# Editing a nanobody against an IS402-like domain

A tryptophan stands out among the smaller side chains on one helical face of the insertion element IS402-like domain-containing protein. Leucines, valines and a histidine lie nearby, with charged residues toward the edge. This face is the target of the nanobody examined here.

Target sequence: MVGIVERLVPDELWELFQRVVPEAPSRPQGGGRRRHGDREVLAAIVFVATSGCTWQQLPSASFGPSGATAHRRFAEWTKARVWARLHRLVLDELGARGELDWSRCAVDSVNMRALKRGT

Starting nanobody: EVQLVESGGGLVEAGGSLRLSCVASGLRRYVLMEAWFRQVPGQEREFVSHIYVNLDATYYADSVKGRFTISRDNAKNAMYLQMNELKPDDTAVYYCAARVLIPPPSYDEKAYDFWGQGTQVTVSS

In silico complex, binder last:
């Protein structure tokens, strides 16, 4: 059974997220310490975004990080423009299959409606 | 290539039911949330309901709670809106929509990246 973190942050999304998150001293791949905190934090942020709960209501036992930790990391990643970069990267992956490409050059994520794919 | 296709709209008497379908293609596992919006001519699009694709977490606008149910069939990559106890005020073009990024939470149509062309629902009194 896939746990809640993997359901909220599937491997494909996690792979893309790692490309845009601010650099850590090492990548948690294979041999070193894992950066499992980032995936759990991302899952917590997604849960808050999708459930309507507040940061204080985050079920920390299910995710690991506290609501305060998740909120702090959300603010850090927002300041580092992680969400805009991730959004562009996902749209680029979808665009490699014949989708709208010109929207990437002119946009932050807030304005994507005006640049919607015309197919 | 991403496409969303609605179906199931039509004319129904007040108190009746309709089931809308939205079949998605090209979204892959990057899509995090799908939603229904509706629009009456001359008004802005109104949020109806959303479902998180990777969980069975669902949310409804107050005006439809208890009457509408959103669901997904992941095997068919389809989203549904079961609409019961329909009222003339539910008359609108219904759109399915999808977004690839979630934070922060939003019921705003501007947060959605992909849209269907819409299906008309008309509820006669």
């Amino acid at each position: 059974m896939v746990g809640i973190v993997e359901r909220l942050v599937p491997d494909e999304l996690w792979e893309l997220f790692q490309r845009v998150v601010p650099e850590a001293p090492s990548r948690p791949q294979g041999g070193g310490r894992r950066r499992h905190g980032d995936r759990e934090v991302l899952a917590a942020i997604v849960f808050v975004a999708t459930s309507g709960c507040t940061w204080q209501q985050l079920p920390s036992a299910s995710f690991g990080p506290s609501g305060a930790t998740a909120h702090r990391r959300f603010a850090e990643w927002t300041k580092a423009r992680v969400w805009a970069r991730l959004h562009r990267l996902v749209l680029d992956e979808l665009g490699a299959r014949g989708e709208l490409d010109w929207s990437r050059c002119a946009v932050d994520s807030v304005n994507m409606r005006a640049l919607k794919r015309g197919t | 290539e991403v496409q969303l296709v609605e179906s199931g709209g039509g004319l129904v008497e007040a108190g009746g039911s309709l089931r809308l379908s939205c079949v998605a293609s090209g979204l892959r596992r990057y899509v995090l949330m799908e939603a229904w919006f509706r629009q009456v001519p001359g008004q802005e699009r109104e949020f109806v309901s959303h479902i998180y694709v990777n969980l069975d977490a669902t949310y409804y606008a107050d005006s439809v709670k208890g009457r509408f149910t959103i669901s997904r069939d992941n095997a068919k990559n389809a989203m549904y809106l079961q609409m019961n106890e329909l009222k003339p005020d539910d008359t609108a073009v219904y759109y399915c929509a999808a977004r690839v990024l979630i934070p922060p939470p939003s019921y705003d149509e501007k947060a959605y990246d992909f849209w269907g062309q819409g299906t008309q629902v008309t509820v006669s009194s």

All structures and binding effects described here are predicted by computation, and none is measured. Numbering runs sequentially along each chain, without an antibody scheme. Every edit is in the binder, and each trial is compared with the parent, the best design up to that point.

At the start, the binder's CDR3 loop covers the target's Trp83, Phe74 and His87. CDR1 lies against target Leu16, Val90 and Leu94, while CDR2 reaches Arg7, Leu8 and Thr50.

## Trial 1: R28G

R28G leaves predicted binding essentially unchanged. Arg28 in CDR1 only grazes the target's Leu94, and glycine does the same, although the pose shifts. The long, charged side chain seems to contribute little in this arrangement, and the parent stays.

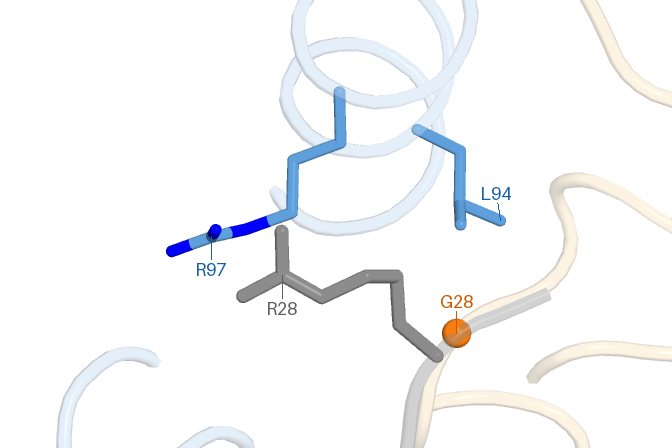
R28G near target Leu94 and Arg97, with the old side chain in gray, the new in orange and target residues in blue. Dashes in these pictures mark polar contacts in a single prediction; the text follows the consensus of the predictions, so the two can differ.

## Trial 2: H50G + Y52F + Y59F + F114Y

This variant is predicted to bind far more weakly, and no reliable complex emerges. In the parent, Tyr52 of CDR2 hydrogen-bonds to the backbone of target Leu8, while Phe114 of CDR3 rests on target Leu91 and Leu94. The edits remove a hydroxyl from the first site and add one to the greasy second site, and either could be costly. Binder His50 and Tyr59 have little or no target contact.

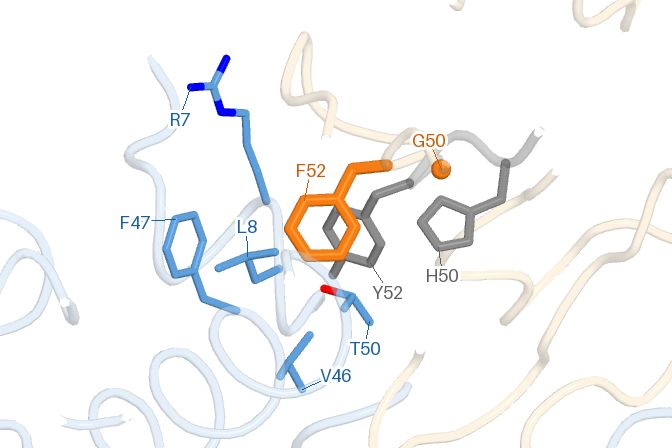
Y52F and H50G with target Arg7, Leu8, Val46, Phe47 and Thr50.

## Trial 3: R28N + P105K + F114K

With these edits the nanobody is expected to bind much more weakly, and its placement becomes uncertain. Lysines replace Pro105, which lies on the target's Ala49, and Phe114, which covers its Leu91 and Leu94. Putting charge against nonpolar surface is a likelier cause than changing the peripheral Arg28, though the effects cannot be separated.

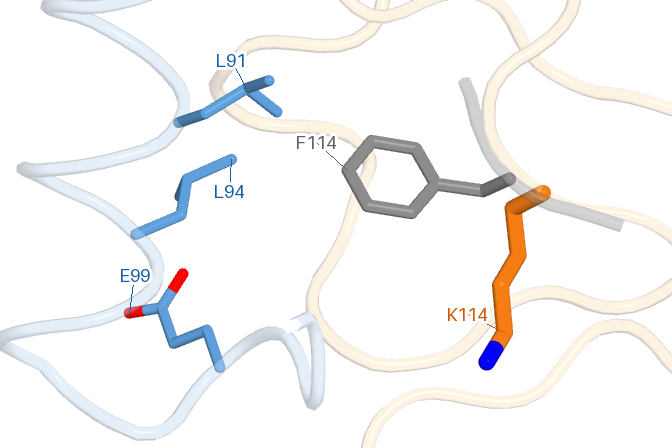
F114K with target Leu91, Leu94 and Glu99.

## Trial 4: Y30L + P103F + P104G

The edited design is predicted to bind more tightly and becomes the parent. Leu30 in CDR1 keeps the tyrosine's contacts with target Glu12, Leu16, Val90, Glu93 and Leu94, and adds Leu13. In CDR3, Phe103 retains the proline's partners, target Ile45, Phe74 and Trp83, and also reaches Ala49. Gly104 gives up its predecessor's contact with Phe74.

The pose shifts, bringing binder Ile102 onto target Val46 and taking binder Met33 off Thr50. A branched aliphatic side chain among leucines and a ring among aromatics both make chemical sense, but the gain belongs to the set.

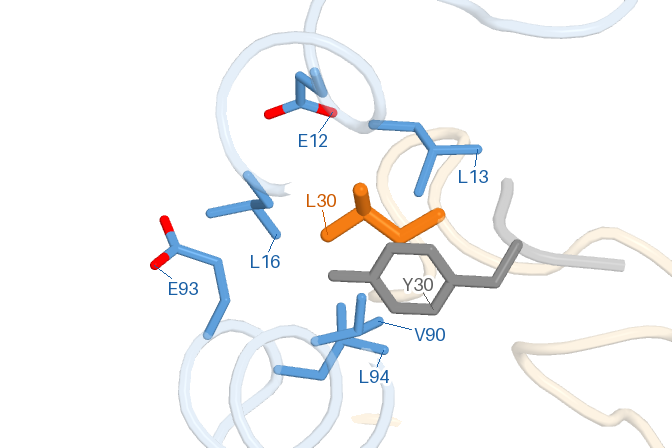
Y30L among target Glu12, Leu13, Leu16, Val90, Glu93 and Leu94.

## Trial 5: L32F + A57P + F103Y + P105F

The model has this combination binding more weakly than the parent. Tyr103 still meets the target's Phe74 and Trp83 but loses Ile45 and Ala49, suggesting that a hydroxyl fits this nonpolar pocket poorly. Other changes may contribute: Phe32 moves from target Leu13 to Val46 and Thr50, Phe105 finds target Ala114, and binder Asp108 loses its salt bridge to target Arg104. Position 57 remains marginal.

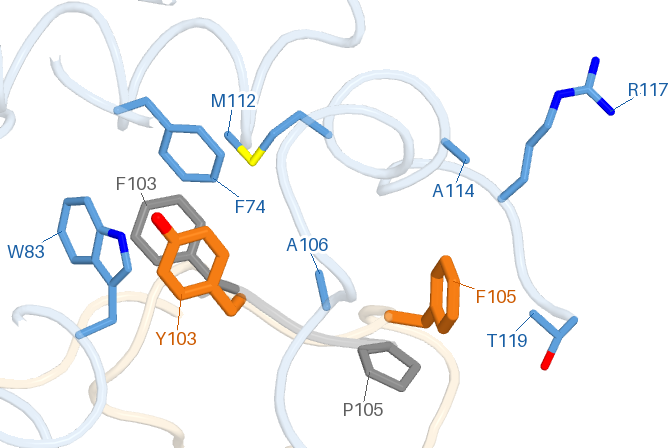
F103Y and P105F with target Phe74, Trp83, Met112 and Ala114.

## Trial 6: L55R + I102V + F103H + A111P

Much weaker binding is predicted here, with no dependable pose. Arginine brings charge to CDR2 where Leu55 touches target Leu8 and Phe47. In CDR3, valine shortens the side chain lying on target Val46, Ala49 and Thr50, and histidine puts a polar ring beside Trp83. Each plausibly erodes hydrophobic packing, while proline may constrain the loop at a position with little direct contact.

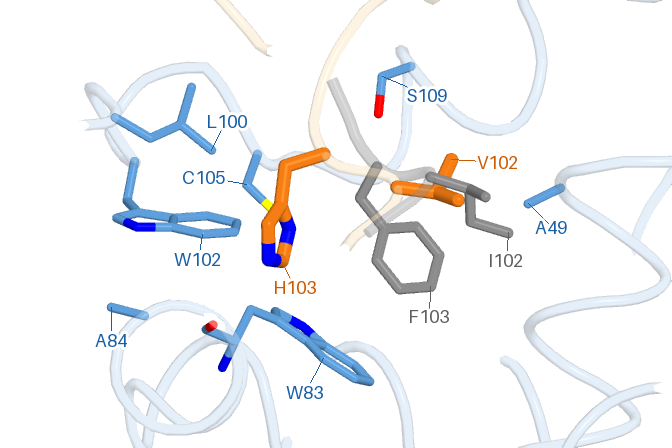
F103H and I102V laid onto the parent's pose, near target Ala49, Trp83 and Trp102.

## Trial 7: I102K

I102K alone is predicted to make the nanobody bind more weakly. The isoleucine sits against target Val46, Ala49 and Thr50, whereas the lysine leaves them for His87. The pose shifts, and binder Val100 and Leu101 lose their hold on that histidine. A new salt bridge from binder Arg29 to target Glu12 and a hydrogen bond from binder Tyr52 to Thr50 do not compensate. Position 102 appears to need a nonpolar side chain.

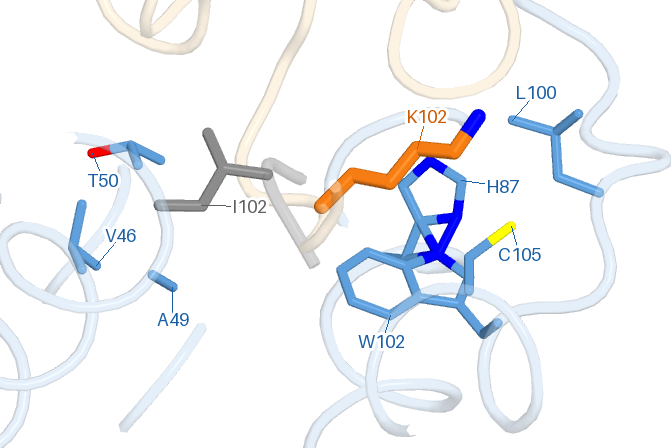
I102K with target Val46, Ala49, Thr50 and His87.

## Trial 8: L32F

On its own, L32F makes no appreciable difference to predicted binding. This CDR1 side chain trades target Leu13 for Val46, one hydrophobic partner for another, and binder Tyr107 loses contact with target Lys116. The parent is kept, and L32F by itself seems an unlikely cause of the decline in trial 5.

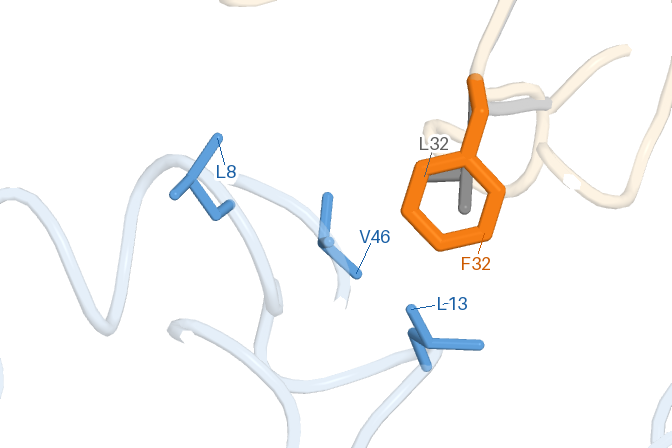
L32F with target Leu8, Leu13 and Val46.

## Trial 9: Y59I + V100A + Y107F + F114Y

This design is expected to bind far more weakly and cannot be placed with confidence. Alanine trims Val100, which fits against the target's His87, Val90 and Leu91, and tyrosine adds polarity at position 114, which also meets Leu91. Together they may loosen the grip on that helix. Effects from Tyr107, beside target Met112 and Lys116, or the outlying Tyr59 cannot be excluded.

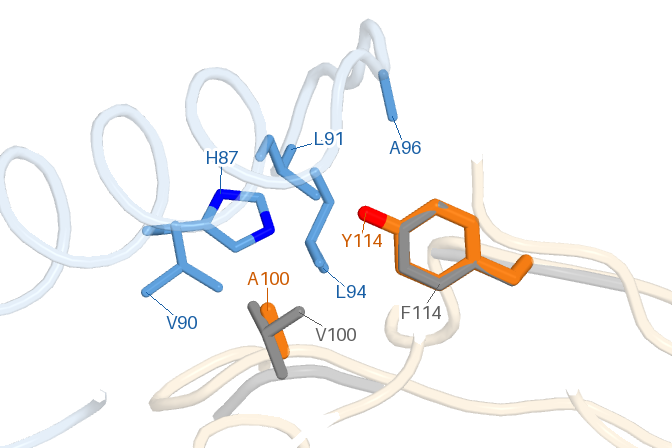
V100A and F114Y laid onto the parent's pose, with target His87, Val90, Leu91 and Leu94.

## Trial 10: L32F + E34M + N54S + A57T

These edits yield a design predicted to bind more tightly, and all are carried forward. Ser54 in CDR2 packs against target Leu8, where asparagine leaned on Arg7. Phe32 again meets target Val46, and binder Phe103 gains target Val107. Met34 has no consistent target contact, and Thr57 merely brushes Thr50. Since L32F alone was neutral, the other edits or their combination with it probably matter, but the contacts do not settle how.

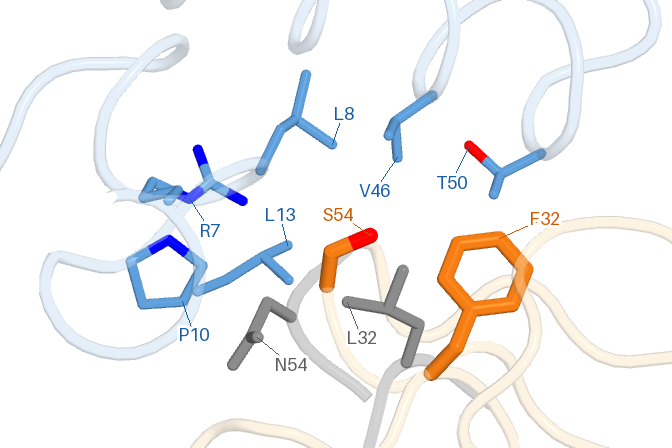
N54S and L32F with target Arg7, Leu8, Leu13 and Val46.

## Trial 11: L101A

The L101A variant is modelled to bind more tightly and takes over as parent. Alanine keeps this CDR3 position against the target's His87 while giving up its Trp102. Next door, binder Ile102 gains target Trp83, although Val100 loses His87. An unfavorable approach between binder Lys110 and target Arg104, both positive, also disappears. The smaller side chain may let the loop settle better, despite offering less surface itself.

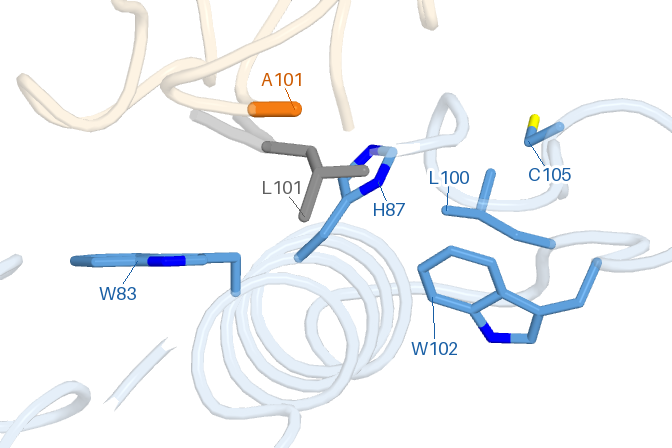
L101A with target Trp83, His87 and Trp102.

## Trial 12: L30T + Y112M + F114I

The prediction is that this variant binds much more weakly, without a credible pose. Threonine is shorter and more polar than Leu30, which spans target Leu13, Leu16, Val90 and Leu94. Isoleucine lacks the broad ring that Phe114 lays over Leu91 and Leu94. Both changes could thin the coverage of the same hydrophobic patch, whereas binder Tyr112 has no regular target partner.

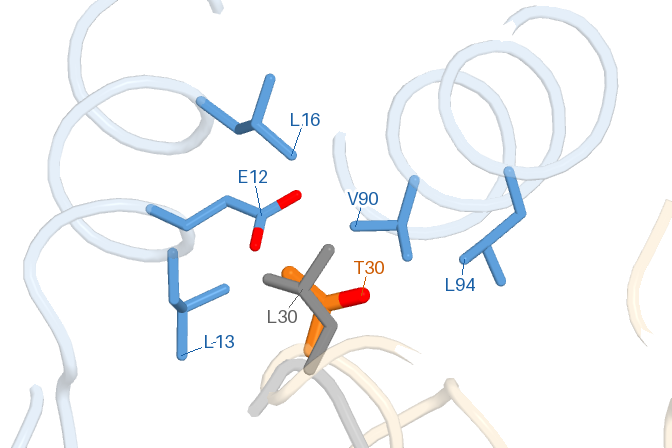
L30T with target Glu12, Leu13, Leu16, Val90 and Leu94.

## Trial 13: L27Q + Y52F + A101G + Y112F

Here the nanobody is computed to bind far more weakly, in a shifted pose. Gly101 scarcely reaches target His87, so alanine's methyl group may be worth keeping. Binder Arg28 loses the salt bridge it makes to target Glu93 in the current parent, and Arg29 leaves target Pro10. Gln27 gains packing on target Leu94, Phe52 stays on Thr50, and position 112 remains out of contact. No single edit can be blamed.

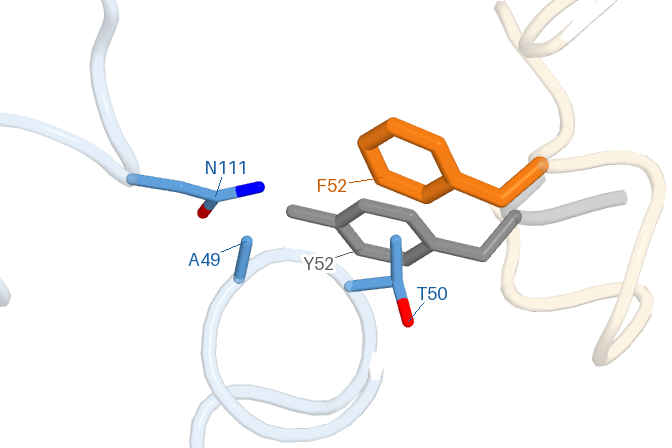
Y52F with target Ala49, Thr50 and Asn111.

## Trial 14: L27P + S54D + Y59R + Y112Q

A far weaker binder is predicted from this set, and no trustworthy complex is obtained. In the parent, Ser54 lies on target Leu8 and makes a backbone hydrogen bond with Arg7. Aspartate might seem a match for the arginine, but its charge could sit poorly against the leucine. The other edited positions hardly engage the target, so any harm there may be indirect, such as proline reshaping CDR1.

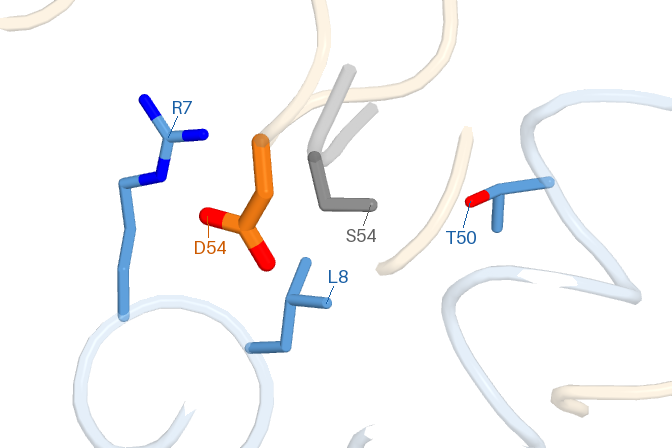
S54D with target Arg7, Leu8 and Thr50.

## Trial 15: R28H + T57I + P105I

Relative to the parent, this variant is predicted to bind much more weakly. His28 keeps contact with target Leu94 but loses the arginine's packing and salt bridge with Glu93. Ile57 picks up target Ser51, and Ile105 skims target Val107 and Asn111. The lost charge pair may matter, as may freeing the CDR3 backbone from proline. Arg28 was dispensable in trial 1, but it had no salt bridge then.

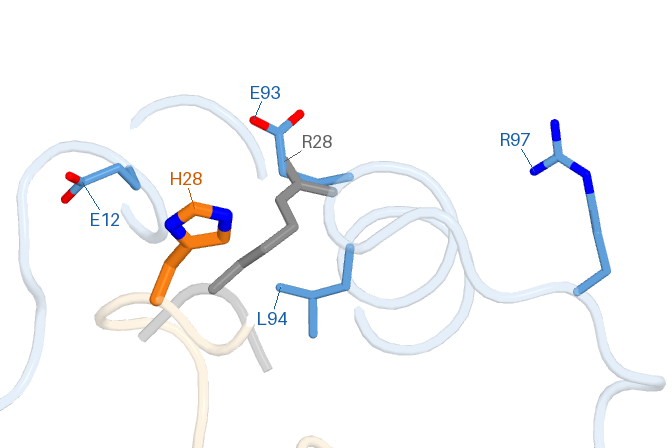
R28H with target Glu12, Glu93, Leu94 and Arg97.

## The resulting design

The best design is the one from trial 11, carrying Y30L + L32F + E34M + N54S + A57T + L101A + P103F + P104G. It is predicted to bind far more tightly than the starting nanobody, with moderate confidence in the modelled interface.

Final sequence: EVQLVESGGGLVEAGGSLRLSCVASGLRRLVFMMAWFRQVPGQEREFVSHIYVSLDTTYYADSVKGRFTISRDNAKNAMYLQMNELKPDDTAVYYCAARVAIFGPSYDEKAYDFWGQGTQVTVSS

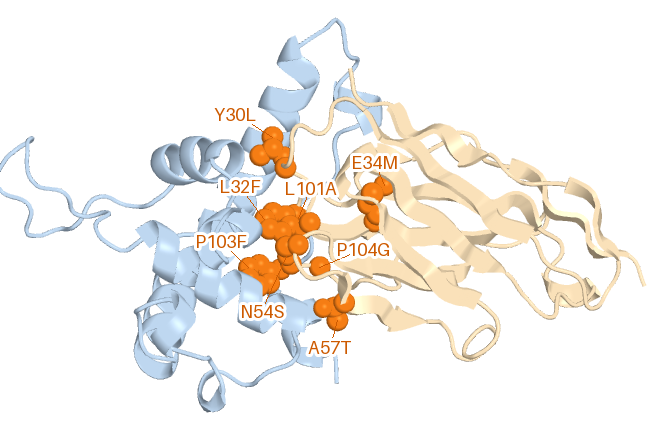
The final complex, with the target pale blue, the binder pale orange and side chains that differ from the start as orange spheres.

## What the target asks of a binder

The predictions favor hydrophobic side chains sized to their surroundings. In CDR3, these are phenylalanine at 103 against the target's Ile45, Ala49, Phe74 and Trp83, isoleucine at 102 against Val46 and Trp83, and a small alanine at 101 beside His87. Binder Leu30, Val100 and Phe114 cover the target patch running from Leu13 and Leu16 to Val90, Leu91 and Leu94. Position 32 accepts leucine or phenylalanine.

In CDR2, the favored design holds Tyr52 on target Thr50, with a compact Ser54 and a nonpolar Leu55 on Leu8. Its polar contacts include binder Asp113 with target His87 and binder Arg28 with target Glu93.

The clearest thing to avoid is lysine at binder position 102. Variants with more polar rings at 103, replacements for Phe114, charge at 54 or 55, or smaller residues than those retained at 30, 100 and 101 are also predicted to bind more weakly. Those edits always came with others, so each is a weaker guide.